Scientist: A tyrosine on one of the target's strands sits amid the site this nanobody covers. The target is a RidA family protein from Enterococcaceae, and both chains are numbered sequentially.

Target: MGVNNLPYERYRAAGNLIFVSGQLPIDPETGEICSENISEQTNQIMHNISEVLDELNLTMDDVVKTTCFLTDIKDFELFNQAYSKHFGKRFPARSAYQVAALLKGALVEIEWVLSTK

Starting nanobody: QVKLEESGGGLVQAGRSLRLSCAASEHDPRIEVLGWFRQAPGKERESVAVIFYSSGSTSYADSVKGRFTISRDNAKKTLYLQMNSLKPEDTAVYYCAAIYSTPPRKKSWGQGTQVTVSS

What does S55D do?

Colleague: All structures here are models, and any rise, fall or lack of change in binding is computed, not measured. In CDR2, binder S55 lies against target G15 and hydrogen-bonds to its backbone. Aspartate ranks worse, with no reliable pose. A charge may be poorly tolerated so close to that backbone.

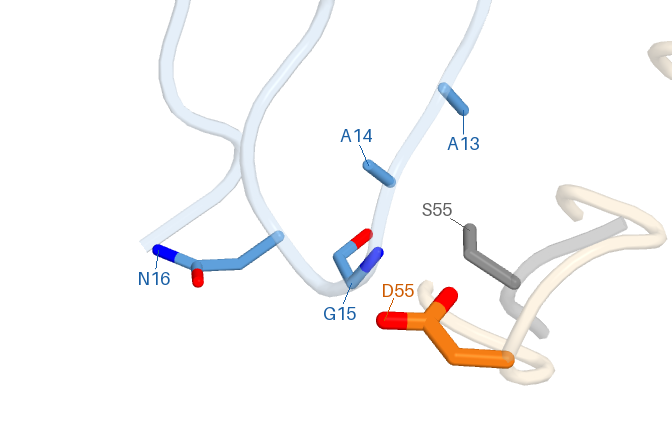
S55D beside target A13, G15 and N16, with the old side chain gray, the new one orange and the target blue. These views use one predicted model apiece and draw its polar contacts as dashes; the discussion ignores those that don't recur across predictions.

Scientist: What about S59A+P104N?

Colleague: Binder S59 hydrogen-bonds to the backbone of target L56, while P104 in CDR3 grazes target N4 and R10. The pair brings a predicted gain and becomes the working design. A59 rests against target N57, N104 only brushes N4, and binder F52 loses touch with target Y11, our tyrosine. The serine's bond seems dispensable, but neither edit can claim the credit alone.

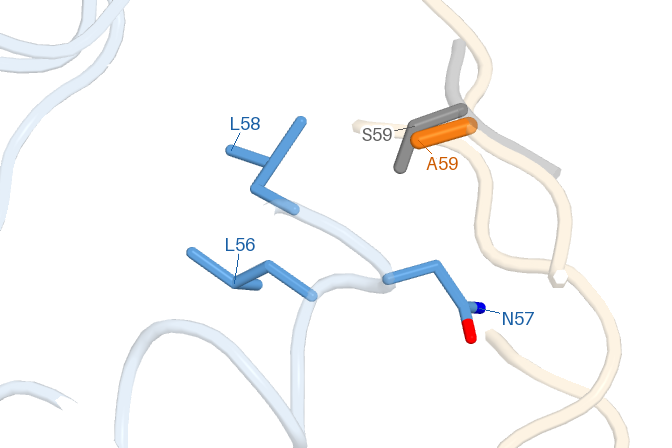
S59A near target L56, N57 and L58.

Scientist: And V50L+A59S+T102D?

Colleague: Binder V50 touches target L56, A59 touches target N57, and T102 makes a backbone hydrogen bond to target E9. The predicted loss is large, and no dependable pose emerges. Leucine might crowd L56, or aspartate might repel E9.

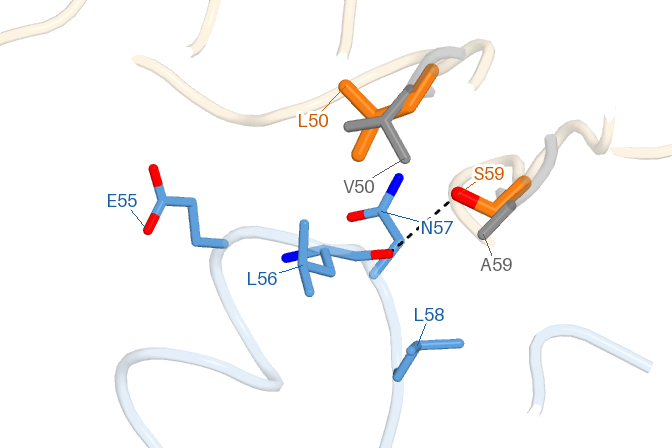
V50L+A59S around target E55, L56 and N57.

Scientist: How does V33L+Y100W+T102D fare?

Colleague: Binder V33 sits against target Y11 and L56, while Y100 and T102 make backbone bonds to target R10 and E9. This ranks far worse, and its placement is uncertain. The shared T102D is suspect, though two enlarged side chains could also be responsible.

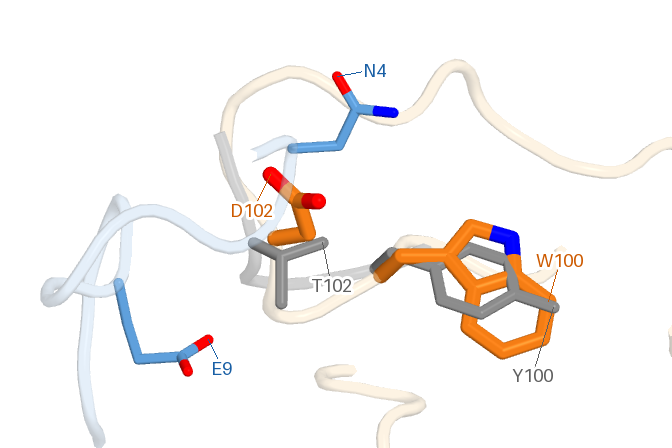
T102D and Y100W near target N4 and E9, with the variant laid onto the earlier design's pose.

Scientist: What happens with A59N?

Colleague: The alanine contacts target N57. Replacing it lowers predicted affinity. Yet N59 bonds to target L56's backbone and reaches T116, and binder P103 picks up target E9. The added contacts don't explain the loss; perhaps burying a polar amide costs more than it returns.

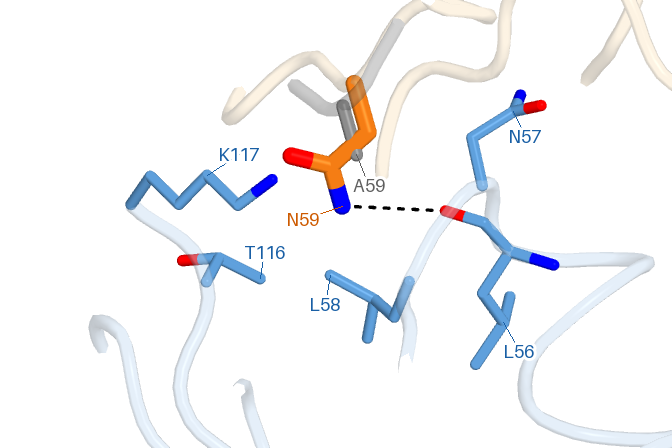
A59N among target L56, N57 and T116.

Scientist: And P29S+S55V+T102N?

Colleague: Binder P29 has no steady partner, S55 lies on target G15, and T102 has its backbone bond to target E9. The variant ranks better, making it the working design. S29 stays free, while V55 covers target A13 as well as G15. N102 keeps the E9 bond, touches target N5 and hydrogen-bonds to the backbones of L6 and Y8. Binder E32, P103 and N104 also gain contact with target R12, E9 and L6, respectively. An amide anchoring the loop and valine covering a small nonpolar patch are both plausible contributors.

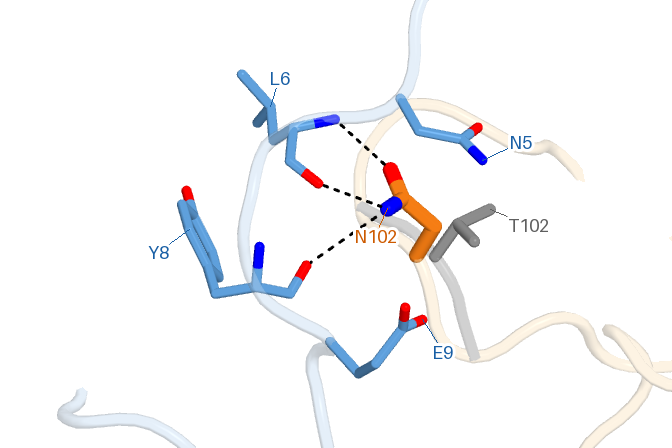
T102N alongside target N5, L6, Y8 and E9.

Scientist: What does E32Y+I99N+P103I give?

Colleague: Binder E32 touches target Y11, forms a salt bridge with R12 and bonds to A13's backbone. I99 leans on target E55, and P103 on L6, Y8, E9 and R10. Predicted affinity is much lower, without a trustworthy pose. Losing a charge pair, a hydrophobic surface and a rigid ring together leaves the cause open.

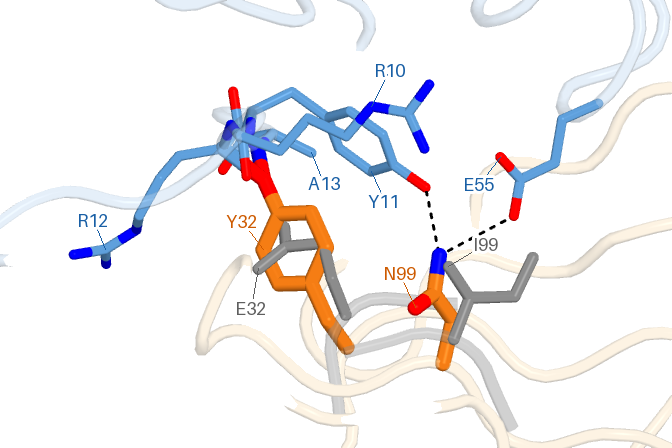
E32Y+I99N near target Y11, R12, A13 and E55.

Scientist: What about going back with V55S+A59S+N104P?

Colleague: Binder V55 covers target A13 and G15, A59 has a backbone bond to target N57, and N104 touches target L6. The reversal is a predicted loss. S55 keeps only G15, S59 bonds to the L56 and N57 backbones, and P104 meets target V3. Binder Y100 loses its R10 bond and P103 its E9 contact. Since N102 remains, at least one of the three replaced residues appears to help.

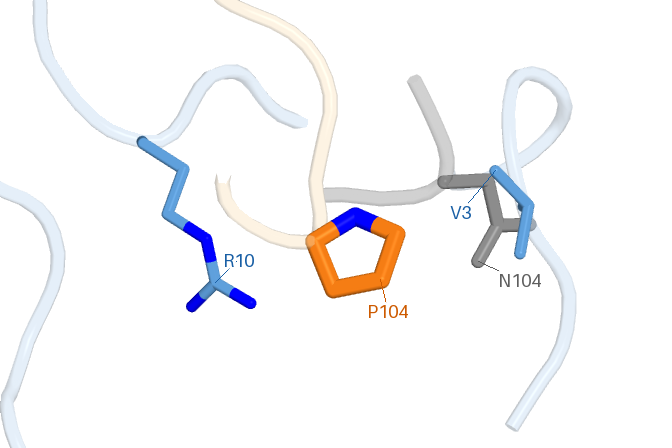
N104P near target V3 and R10, with the old binder laid onto the new pose.

Scientist: And F52L alone?

Colleague: Binder F52 spans target A13, I18, L56 and T116. Leucine ranks far worse and yields no convincing pose. It is still hydrophobic, so the broad, flat shape of the ring probably matters.

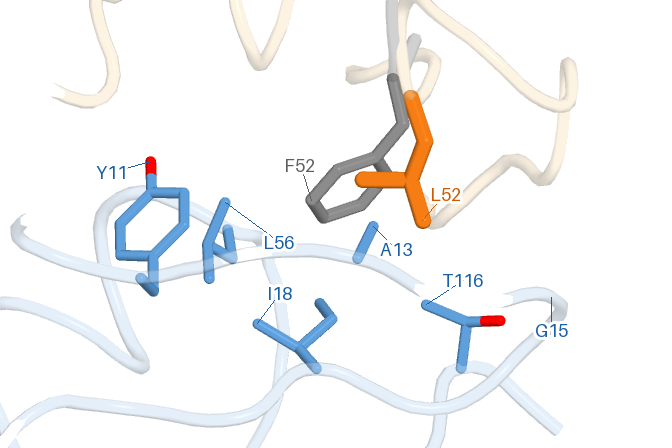
F52L facing target A13, I18, L56 and T116.

Scientist: How about V33P?

Colleague: The valine contacts target Y11 and L56. Proline causes a large predicted loss. It keeps both contacts, but neighboring binder E32 loses its packing on Y11 and R12 and its A13 bond, gaining only a backbone bond to Y11. Proline likely distorts CDR1 and displaces the glutamate.

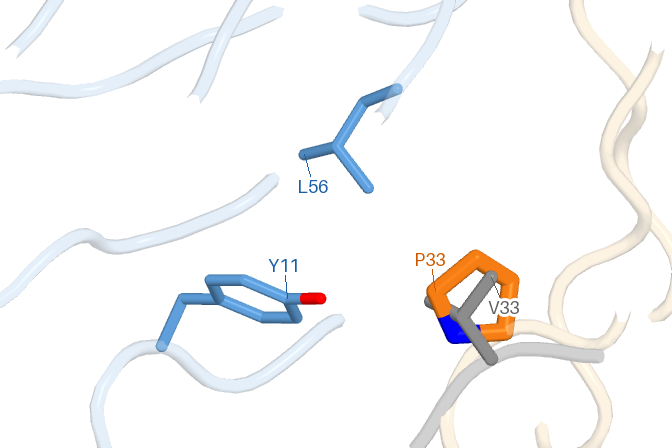
V33P against target Y11 and L56.

Scientist: What does N102H do?

Colleague: The asparagine touches target N5 and bonds with L6, Y8 and E9. Predicted affinity is about unchanged, so the working design keeps asparagine. Histidine retains the L6 and E9 bonds and packs against N4, L6 and E9, which may offset losing the Y8 bond and binder N104's contact with L6.

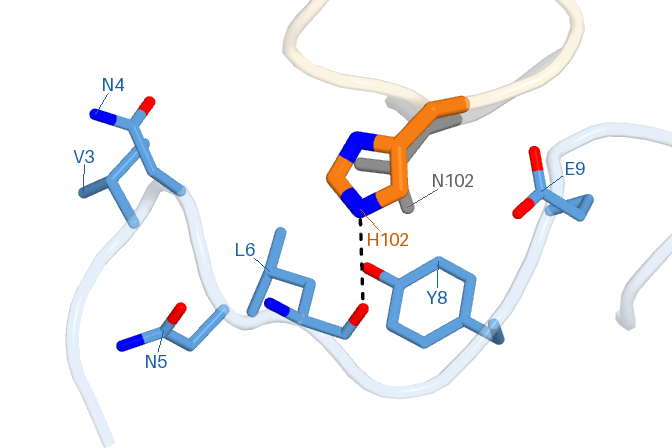
N102H beside target N4, L6, Y8 and E9.

Scientist: And S57T+I99R+N102K?

Colleague: Binder S57 skims target G15, N16 and T116, I99 lies on target E55, and N102 holds the L6 to E9 stretch. Together the edits rank much worse. T57 bonds to G15's backbone, and R99 and K102 form salt bridges with E55 and E9. However, R99 also approaches target R10, and the bonds from position 102 to Y8 and from binder Y100 to R10 disappear. Repulsion and lost backbone bonds may outweigh the new charge pairs.

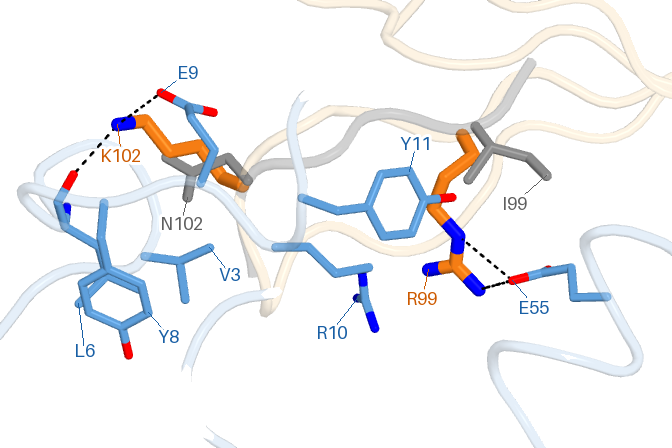
N102K and I99R among target E9, R10 and E55.

Scientist: What about F52P+S57N?

Colleague: Binder F52 covers the patch around target I18 and L56, while S57 makes only glancing contacts. Predicted affinity falls sharply, and the pose is unresolved. Removing the ring is the likelier cause, given F52L, though S57N isn't separated from it.

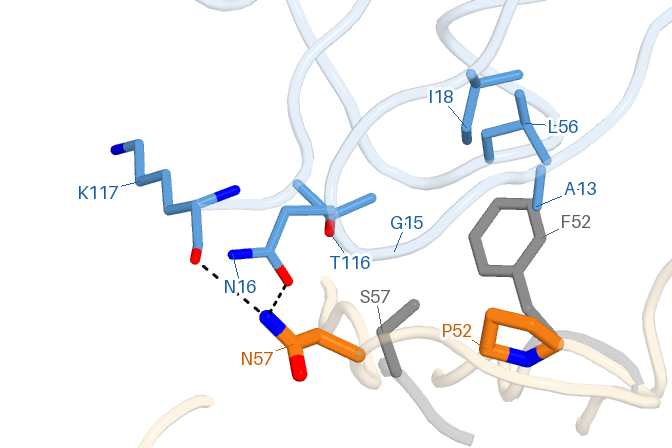
F52P+S57N near target G15, N16, I18 and L56.

Scientist: And N104F?

Colleague: Binder N104 rests against target L6. Phenylalanine brings a steep predicted loss, with no credible pose. Despite the hydrophobic neighbor, there may be too little room for a ring.

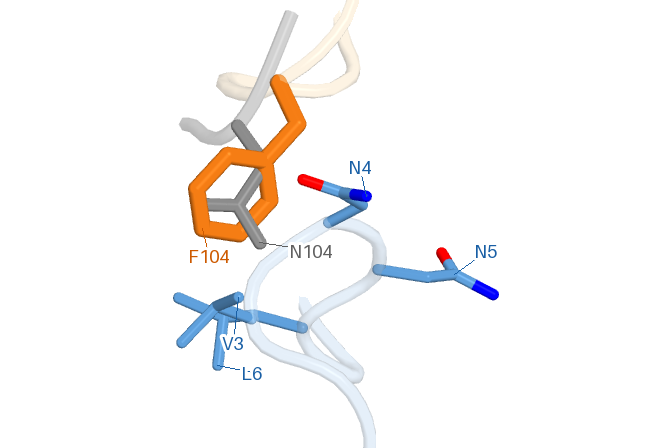
N104F by target V3, N4, N5 and L6.

Scientist: How does F52W+S101G+N102L come out?

Colleague: Binder F52 fills its patch, S101 hydrogen-bonds to target E9 and the backbones of R10 and Y11, and N102 grips the adjoining loop. The combination ranks far worse and cannot be placed reliably. Tryptophan may be too big, while glycine and leucine both remove side-chain hydrogen bonding.

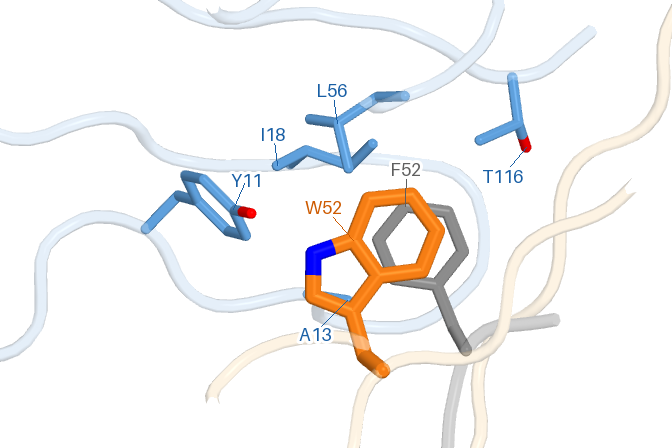
F52W facing target Y11, A13, I18 and L56.

Scientist: What does N104S do?

Colleague: Again, the asparagine only packs against target L6. Predicted affinity is higher with serine, which enters the working design. S104 hydrogen-bonds to L6's backbone, suggesting that a short side chain fits closely enough to use that partner.

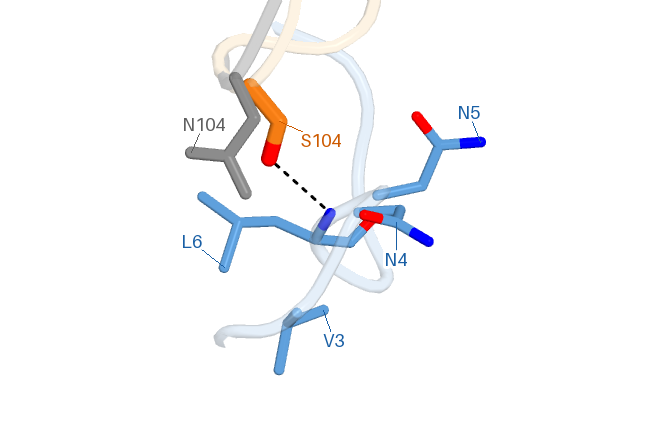
N104S by target N4, N5 and L6.

Scientist: And S57Q+S104A?

Colleague: Binder S57 now bonds to target G15's backbone and touches T116, and S104 has its L6 bond. The ranking is about level, so both serines stay. Q57 hydrogen-bonds to target N16, and A104 touches target N5. Either small size matters more than the hydroxyl at 104, or glutamine compensates.

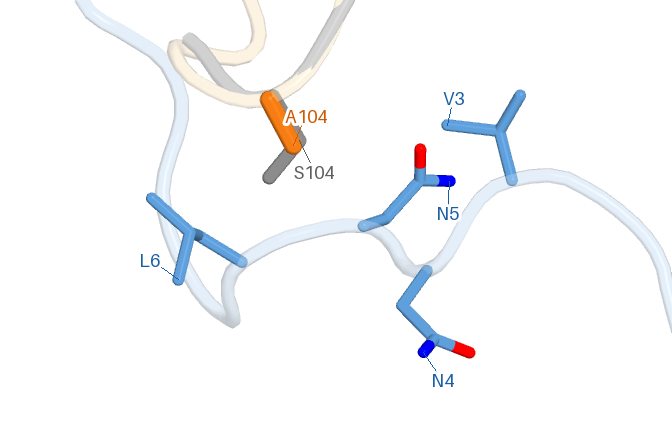
S104A near target N4, N5 and L6.

Scientist: What about N102T+S104P?

Colleague: Binder N102 touches target N5 and bonds with L6, Y8 and E9, and S104 also bonds to L6. Restoring the starting residues gives a large predicted loss and no secure pose. Both positions probably help fasten CDR3 to this loop.

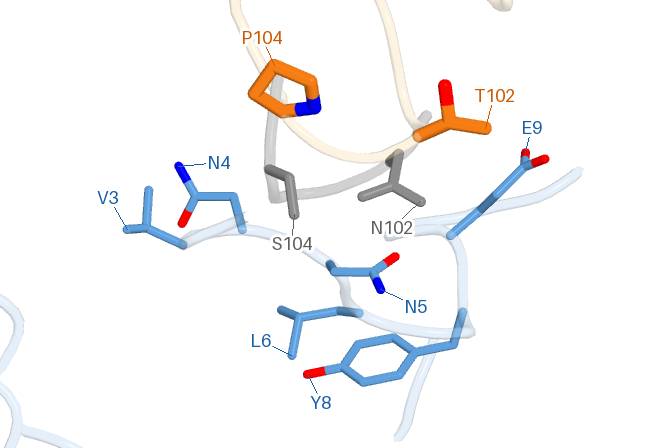
N102T+S104P along target N5, L6, Y8 and E9.

Scientist: Which design is best overall?

Colleague: The one carrying P29S+S55V+S59A+T102N+P104S. It ranks far better than the start, and its predicted interface is confident.

Final nanobody: QVKLEESGGGLVQAGRSLRLSCAASEHDSRIEVLGWFRQAPGKERESVAVIFYSVGSTAYADSVKGRFTISRDNAKKTLYLQMNSLKPEDTAVYYCAAIYSNPSRKKSWGQGTQVTVSS

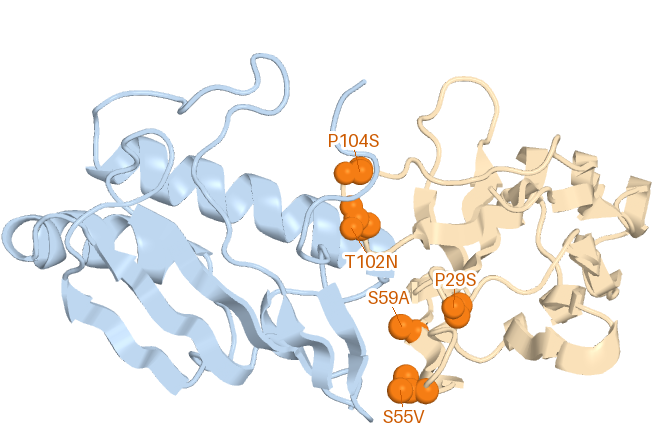
The final complex, with the target pale blue, the binder pale orange and side chains that differ from the start as orange spheres.

Scientist: So what does this target want from a binder?

Colleague: The predictions favor a hydrophobic center, with binder F52, V33 and V50 covering target Y11, A13, I18 and L56. Around it, binder E32 pairs with target R12 and K107 with E55, while I99 and framework S47 also meet E55. K107 and S47 are never varied, so their importance is inferred from contacts.

Along the target loop from N5 to R10, the predictions favor hydrogen bonding, mostly to backbone: serine at binder 101, asparagine or histidine at 102, and a small residue such as serine at 104, with P103 packed between. Valine at 55 and alanine at 59 belong to improved combinations, and 57 seems to accept serine or glutamine.

They disfavor losing the ring at 52, proline at 33, aspartate at 55, asparagine at 59 and a bulky ring at 104. New charges at 99 and 102 appear only in losing combinations, so a possible salt bridge is not reason enough to add one.